# A nanobody against a Maritalea N-acetyltransferase domain

The target was an N-acetyltransferase domain-containing protein from Maritalea, and the sequence used may cover only one of its domains.

Target sequence: MYSSEDTLNAIVDLDIALLKDHTEAAGDHFDRDSHRLALKERFESAEITTVWRDDRLIAYSFIWPKDDCWFVGGFAIHPKHRNAAIMGELMVQLLAHTKAGPARRVESNVYKTNQLSMDFHRKLGFEIIRENEKGVAFSQTIDVLKQHPIVRRAIKRVSRGEINGP

The binder was a nanobody of 118 residues, numbered sequentially along the chain rather than by an antibody scheme.

Starting nanobody: QVQLQESGGGLVQAGGSLRLSCAASGYTSGIRIMGWYRQAPGKEREFVAAIFGSRGTNYADSVKGRFTISRDNAKNTVYLQMNSLKPEDTAVYYCAALVSGRAGEFYWGQGTQVTVSS

A model of the two together, with the target as the first chain:
Amino acid sequence: MYSSEDTLNAIVDLDIALLKDHTEAAGDHFDRDSHRLALKERFESAEITTVWRDDRLIAYSFIWPKDDCWFVGGFAIHPKHRNAAIMGELMVQLLAHTKAGPARRVESNVYKTNQLSMDFHRKLGFEIIRENEKGVAFSQTIDVLKQHPIVRRAIKRVSRGEINGP
Amino acid sequence: QVQLQESGGGLVQAGGSLRLSCAASGYTSGIRIMGWYRQAPGKEREFVAAIFGSRGTNYADSVKGRFTISRDNAKNTVYLQMNSLKPEDTAVYYCAALVSGRAGEFYWGQGTQVTVSS
């Protein structure tokens, strides 16, 4: 069982492992306390999905309604767990949240340098709808995403009780 | 298993107000999202409003500006304040909850009737 406080601390720890060196190499200071505060504010307006293994947070993302779509941000998967099964587990939880409104598309903005996220969106069949020098906006319908083999397999595992959220 | 109990429905004149409540019991620690749907006779059930996180909200266009969803974090209770009611708001209102670990599964309350007379 993972409290909101435990979840927040785990997200901060994962983000430090994934982002701290990149942030500081770019000349910025990574401050744990200010990062933690920003994440708490995100919890106020968005819903989080998480994937846990052996009491460690290995993946998370946020989703919220924006304009006429569901917007996904804050996407992370621990490097040692970047596989189709974990991607599917995260996606099935994200898609379950889309029942809380009428929008039928999912969108995200991804930096071109974020190879994990770029590969994830391409693998799941997202379409690029905008692009500039730094990044792309991906979009796809919920119906198409649910039909993807990675997602369909994860849906079956959830229905059989083989994977759960916290 | 989660049980949802709605209250606050009734008969009201157009322009009036009602406040619906939905109290959750059972496995409430797993509830991620709570919200309201409605179903008028001969129509499909439609989304009205939902609350997620501590105060993230989403509304159907037909109720924006007139309805407000809120949550009492301590009581596992969600409210729908309905102002400036119109005859077309007449419906059975259902509380719904999305529970973690169950893809695509909502739990539903029994519904409460709201009737708006002209």

The site on the target included an acidic stretch around Glu44 and Glu47, a nonpolar patch at Pro65 and Trp70, and a helix running from Glu89 through Lys99 into a loop at Ala100. The nanobody's CDR1 and CDR2 loops met the acidic stretch, while CDR3 lay along the helix. All structures and outcomes here came from modelling, so they are plausible but untested predictions.

Each mutant was built on the current lead, the best design up to that point, and compared with it. All substitutions were in the nanobody and came three at a time, so none could be judged in isolation.

## Around the target's Glu47

Gly53Ser, Gly101Arg and Phe106Leu were together predicted to boost binding. In CDR2, Ser53 kept glycine's backbone hydrogen bond to the target's Glu47 and added one from its side chain, a hydroxyl being a natural partner for a carboxylate. Neighboring Ser54 gained a bond to the target's Ala46 backbone, although Arg55 lost its salt bridge to Glu44. In CDR3, Arg101 only grazed the target, and Leu106 rested against the target's Lys99 as phenylalanine had. The new CDR2 bonds were the likeliest source of the gain, and this mutant became the current lead.

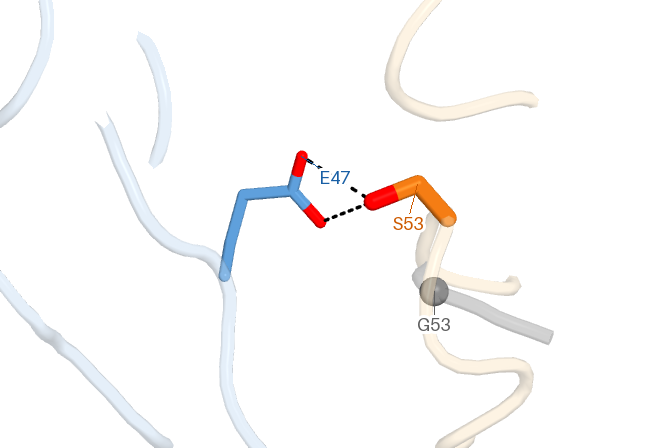
Gly53Ser beside the target's Glu47, with the old binder laid onto the new pose; old side chains are gray, new ones orange and target residues blue. Each close-up shows one of several predicted models, with close polar atoms joined by dashes; a bond that most other predictions lack is treated as absent in the text.

With Arg32Leu, Asn58Val and Ser100Gln, computed binding went down sharply, and the model could not place the nanobody with confidence. Arg32 in CDR1 had formed a salt bridge with the target's Glu47 and a hydrogen bond to its Ile48 backbone. Asn58 in CDR2 had touched the target's Pro65 and bonded to its Ala100 backbone. Leucine and valine side chains can make none of those polar links, a plausible cause. The nanobody's Ser100 had bonded to the target's Gln93 through its backbone, leaving glutamine's role unclear.

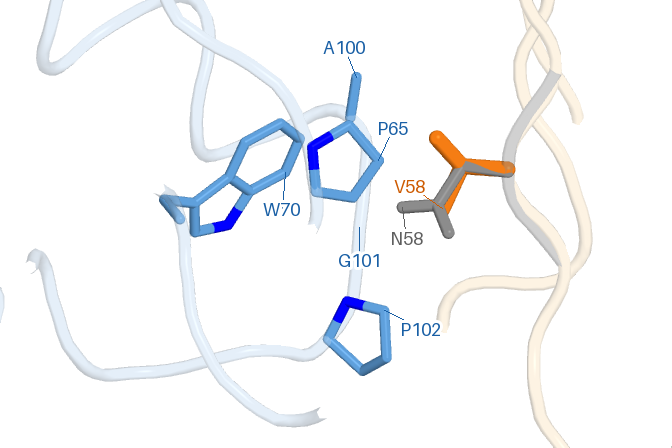
Asn58Val, laid onto the earlier pose, near the target's Pro65, Trp70 and Ala100.

The calculation disfavored Arg32Ser, Arg55Val and Gly104Leu. Ser32 made no lasting contact, so the salt bridge to the target's Glu47 was gone. Val55 settled against the target's Ser45, Ala46 and Pro65, where arginine had found no stable partner, but Asn58 lost its hold on Pro65. In CDR3, Leu104 traded glycine's backbone bond to the target's Lys99 for nonpolar contact with Val92 and Ile155. The new packing apparently did not repay the losses.

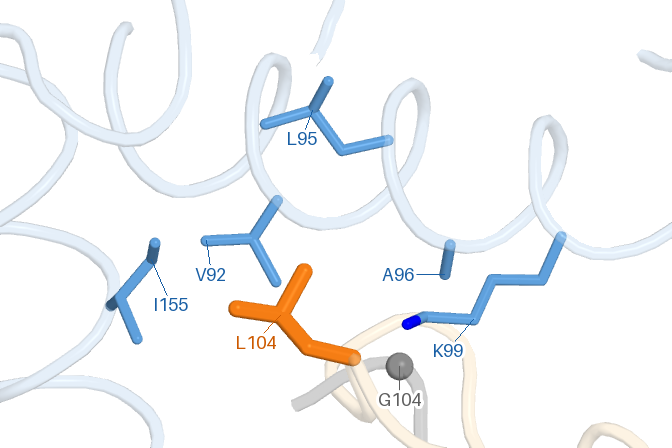
Gly104Leu among the target's Val92, Ala96, Lys99 and Ile155.

Arg32Lys, Gly56Ser and Leu98Glu were predicted to diminish binding greatly, and no reliable complex emerged. Lysine kept the positive charge but lacked arginine's broad guanidinium group, which may be needed to engage the target's Glu47 and Ile48 together. Leu98 in CDR3 had lain against the target's Ala96 and His97, where a carboxylate would probably be costly to bury. Gly56 had only brushed the target.

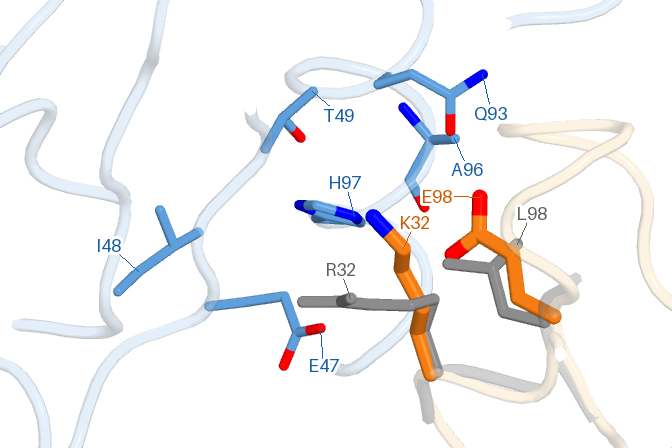
Arg32Lys and Leu98Glu, laid onto the earlier pose, near the target's Glu47, Ile48, Ala96 and His97.

## The patch at the target's Pro65, Trp70 and Ala100

Computed binding fell steeply for Ala50Leu, Ser53His and Gly104Val, with no dependable pose. Ala50 in CDR2 had sat directly against the target's Ala100, where leucine may not have fitted. Histidine replaced the small hydroxyl that bonded to the target's Glu47. Valine was harder to blame, since the larger leucine had been accommodated at position 104, although branching next to the backbone can restrict a loop.

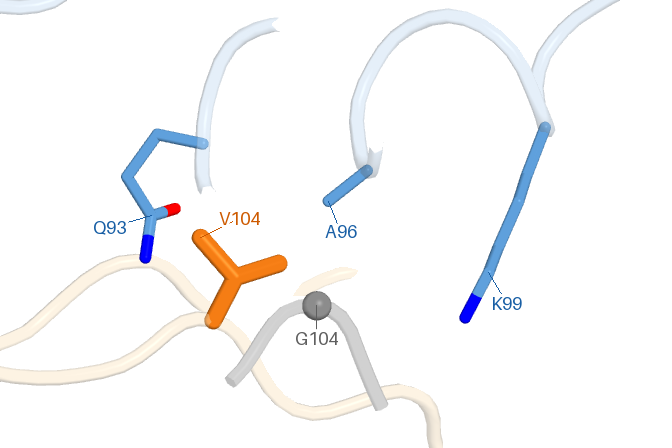
Gly104Val, laid onto the earlier pose, beside the target's Gln93, Ala96 and Lys99.

The combination of Phe52Ile, Arg102Tyr and Ala103Gly was strongly disfavored by the calculation, which left the binding position uncertain. Phe52 in CDR2 had covered the target's Pro65 and Trp70. Aromatic rings fit well against both, and isoleucine offers no such flat face. In CDR3, Arg102 had made a backbone bond to the target's Gln93 and Ala103 only marginal contacts, so their share in the result was unclear.

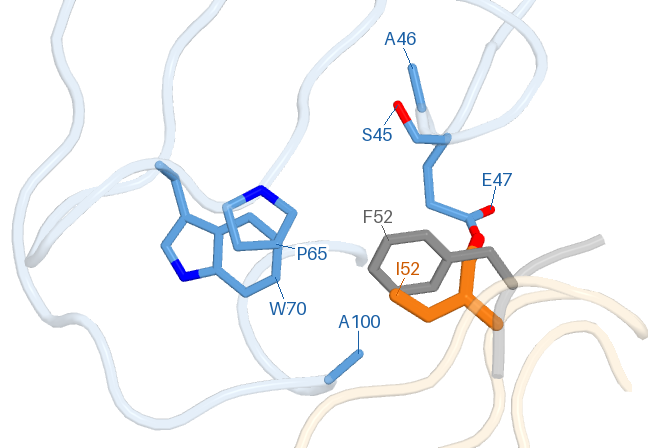
Phe52Ile near the target's Glu47, Pro65, Trp70 and Ala100.

## CDR3 along the target's helices

Ser54Gly, Ala103Arg and Glu105Asp left computed binding about level. Arg103 reached the target's Glu162 with a salt bridge and a backbone hydrogen bond. Gly54 gave up serine's packing against the target's Glu44 and its bond to Ala46, while the nanobody's Arg55 and Gly56 gained backbone bonds to Glu44. Neither acid at position 105 held a contact. Gains and losses may have cancelled, and the current lead was kept.

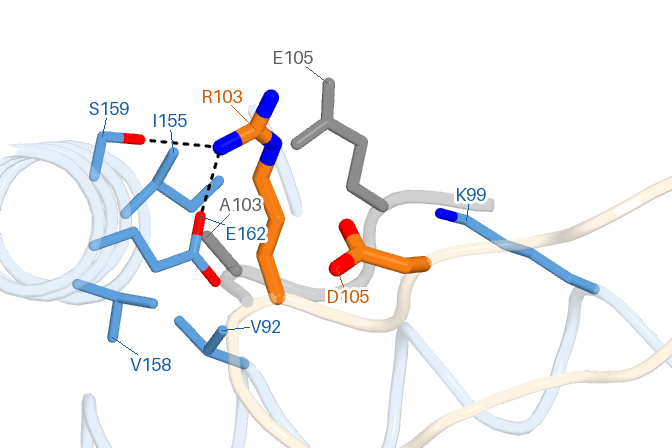
Ala103Arg and Glu105Asp near the target's Lys99, Val158 and Glu162.

A large drop in computed binding followed Phe52Asn, Leu98Phe and Gly104Met, and the nanobody found no convincing placement. Small, polar asparagine was unlikely to cover the target's Pro65 and Trp70 as the ring had. Phenylalanine added bulk where Leu98 met the target's Ala96 and His97, and methionine put a long side chain where glycine had bonded to Lys99. Either might have crowded the helix.

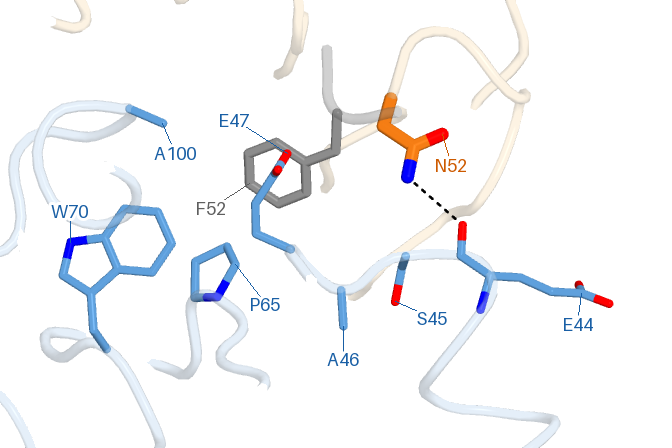
Phe52Asn near the target's Glu47, Pro65 and Trp70.

Arg101Thr, Gly104Ala and Leu106Trp, all in CDR3, were predicted to boost binding greatly. Thr101 made a backbone hydrogen bond to the target's Gln93, where arginine had merely grazed Ile163. Ala104 exchanged glycine's bond to the target's Lys99 for packing against Val92 and Gln93. Whereas leucine had touched only Lys99, Trp106 spread across the target's Ala96, Lys99 and Ala100 and bonded to the Ala96 backbone. An indole suits such a surface because it combines a broad nonpolar face with an NH donor.

The nanobody's Arg102 also came to rest against the target's Glu89, while Leu98 lost contact with His97. The loop as a whole seemed to fit the helix more closely, and this mutant became the current lead.

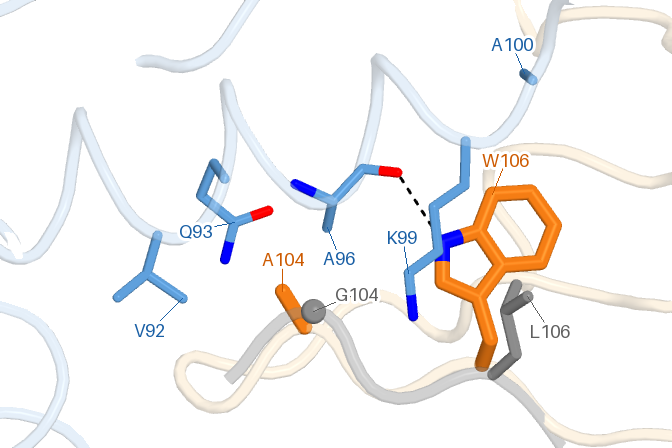
Gly104Ala and Leu106Trp against the target's Val92, Gln93, Ala96, Lys99 and Ala100.

## The loops on either side of the target's Ala100

The calculation weighed heavily against Phe52Glu, Ser53His and Trp106Ile, yielding no trustworthy pose. Phe52 had contacted the target's Ser45, Pro65 and Trp70, and glutamate brought a negative charge to that patch, close to the target's own Glu47. Histidine again removed the serine hydroxyl. Isoleucine could supply neither tryptophan's breadth nor its bond to the target's Ala96.

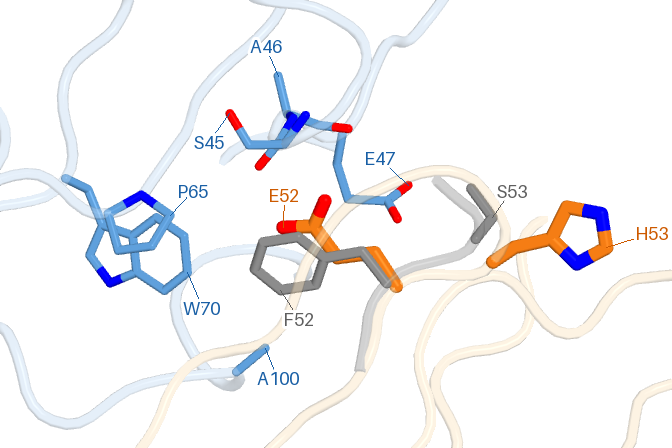
Phe52Glu and Ser53His, laid onto the earlier pose, near the target's Glu47, Pro65 and Trp70.

For Ile33Leu, Phe52Ile and Arg102Ser, computed binding went far down, and the complex could not be modelled confidently. Ile33 in CDR1 had nestled against the target's Glu47, His97 and Ala100, where even an isomer might fit differently. The ring at position 52 was again absent. Serine also could not reproduce the salt bridge that Arg102 made with the target's Glu89 in the current lead.

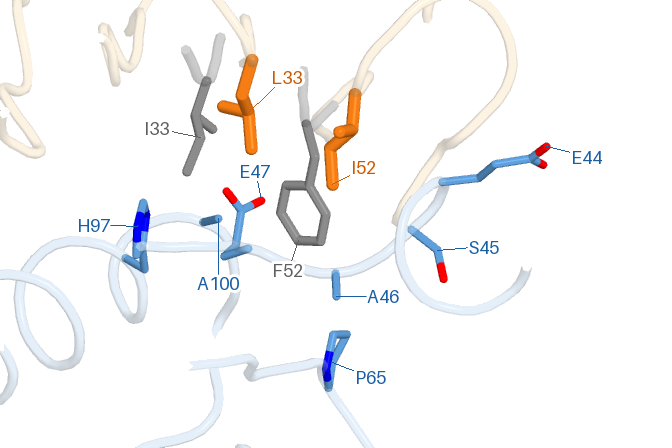
Phe52Ile and Ile33Leu near the target's Glu47, Pro65, His97 and Ala100.

Gly56Asp, Leu98Val and Arg102Ala were predicted to diminish binding severely, with no settled pose. Alanine removed the charge that had paired with the target's Glu89, and valine shortened the side chain that touched Ala96. Aspartate replaced a glycine at the fringe of the target's Glu44, so repulsion may have contributed.

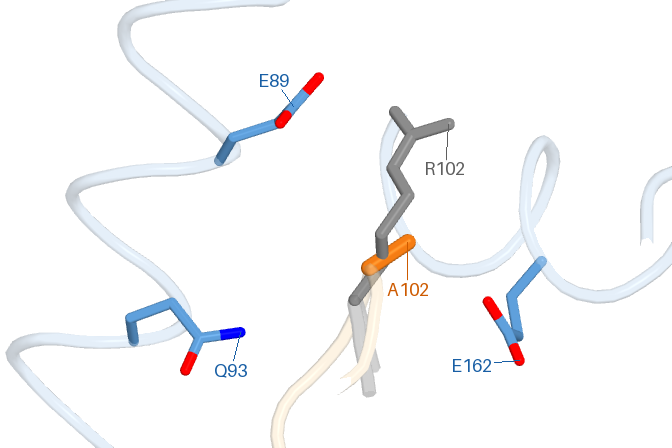
Arg102Ala, laid onto the earlier pose, near the target's Glu89, Gln93 and Glu162.

Ala50Ile, Asn58Phe and Leu98Trp were also strongly disfavored, and the model gave no secure placement. All three enlarged side chains that already touched the target: Ala50 at Ala100, Asn58 at Pro65 and Leu98 at Ala96. Crowding was a reasonable explanation, compounded by the loss of asparagine's bond to the target's Ala100 backbone.

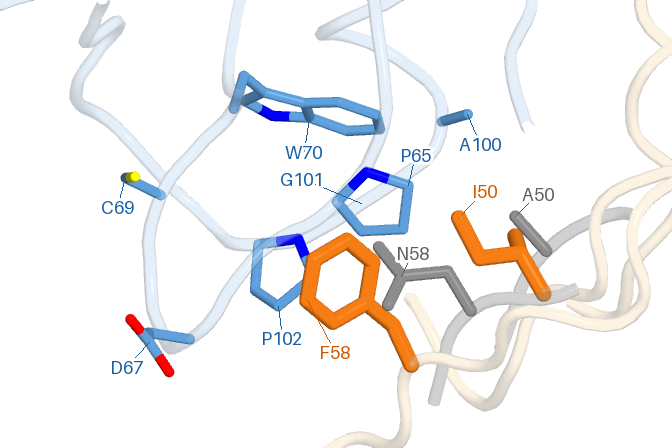
Asn58Phe and Ala50Ile near the target's Pro65, Trp70 and Ala100.

Computed binding dropped markedly with Ala50Phe, Ser53Tyr and Trp106Phe, and the nanobody shifted on the target. Phe50 still touched the target's Ala100, but Tyr53 only skimmed Glu47, losing both of serine's hydrogen bonds. Phe106, lacking the indole NH, retained only the contact with the target's Lys99. Leu98 regained the target's His97, but Ser54 and Thr101 lost their bonds to Ala46 and Gln93, and Arg102 its packing against Glu89. The extra bulk in CDR2 may have displaced both loops.

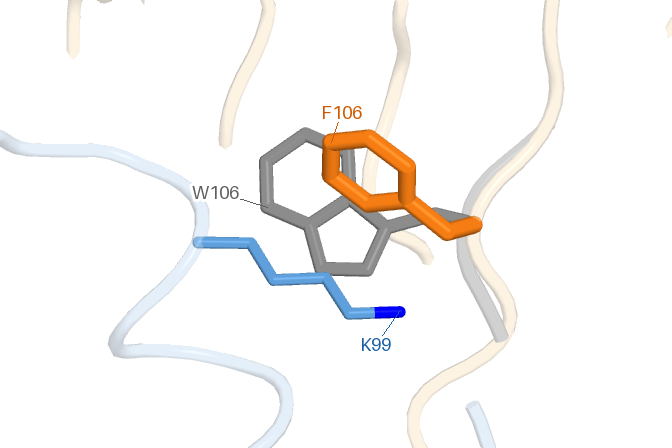
Trp106Phe beside the target's Lys99, with the old binder laid onto the new pose.

Ile33Phe, Ala50Tyr and Phe52Lys sent computed binding far down, without a credible pose. Two large rings replaced compact side chains that had both touched the target's Ala100, probably overfilling that space. Lysine might have seemed suited to the nearby acids, but position 52 had faced the target's Pro65 and Trp70, a poor setting for a charge.

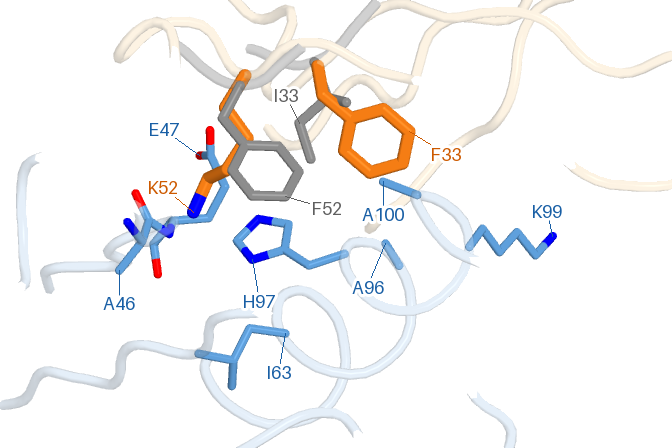
Phe52Lys and Ile33Phe, laid onto the earlier pose, near the target's Glu47, His97 and Ala100.

The calculation strongly disfavored Thr57Ile, Asn58Arg and Trp106Leu, leaving the pose unresolved. Thr57 in CDR2 had held no lasting contact, so the contacts said little about its replacement. Arginine was probably too long to copy asparagine's bond to the target's Ala100 backbone. Leucine, although present at position 106 in an earlier lead, could not provide tryptophan's bond to the target's Ala96.

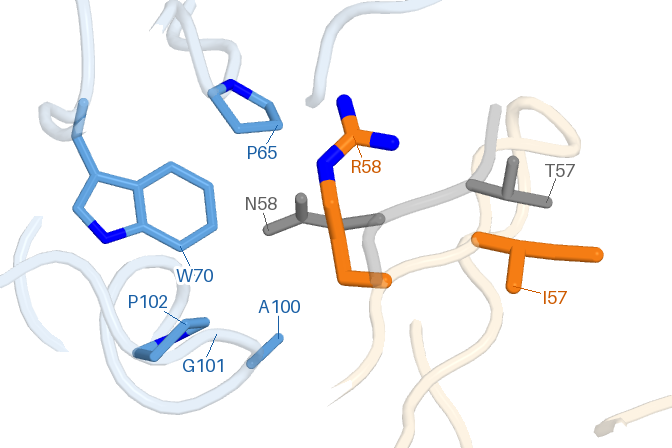
Asn58Arg and Thr57Ile near the target's Pro65, Trp70 and Ala100.

## What this target wants from a binder

The best design carried Gly53Ser, Gly101Thr, Gly104Ala and Phe106Trp. It was predicted to bind far better than the starting nanobody, with a confidently modelled interface.

Final nanobody: QVQLQESGGGLVQAGGSLRLSCAASGYTSGIRIMGWYRQAPGKEREFVAAIFSSRGTNYADSVKGRFTISRDNAKNTVYLQMNSLKPEDTAVYYCAALVSTRAAEWYWGQGTQVTVSS

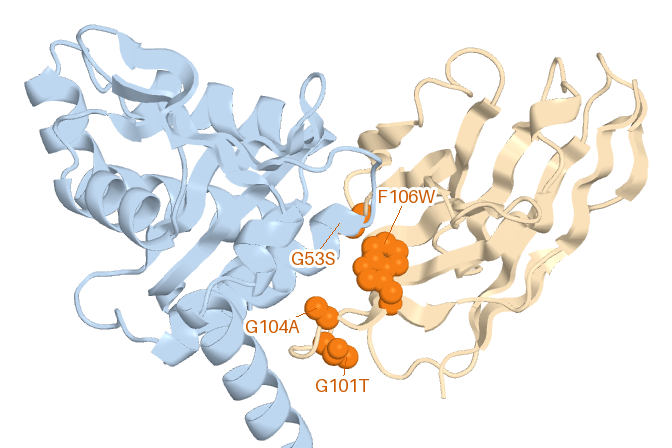
The whole final complex, with the target pale blue, the binder pale orange and side chains that differ from the start as orange spheres.

At the acidic stretch, the predictions favored Arg32 and Ser53 as partners for the target's Glu47. In the middle, they favored aromatic Phe52 over the target's Pro65 and Trp70, with Ile33, small Ala50 and hydrogen-bonding Asn58 around its Ala100. The framework residues Tyr37 and Phe47, never varied, also contacted this region.

Along the helix, the favored CDR3 combined Leu98 against the target's Ala96, Thr101 bonding to Gln93, Arg102 pairing with Glu89, compact Ala104 against Val92 and Gln93, and Trp106 providing both packing and a hydrogen bond.

The calculation disfavored mutants with bulk at nanobody positions 50 or 53, a nonaromatic residue at 52, a replacement for Arg32, Ile33, Asn58, Leu98 or Arg102, or a smaller side chain in place of Trp106. Because substitutions came in groups, these preferences remained inferences, best supported where several different replacements pointed the same way.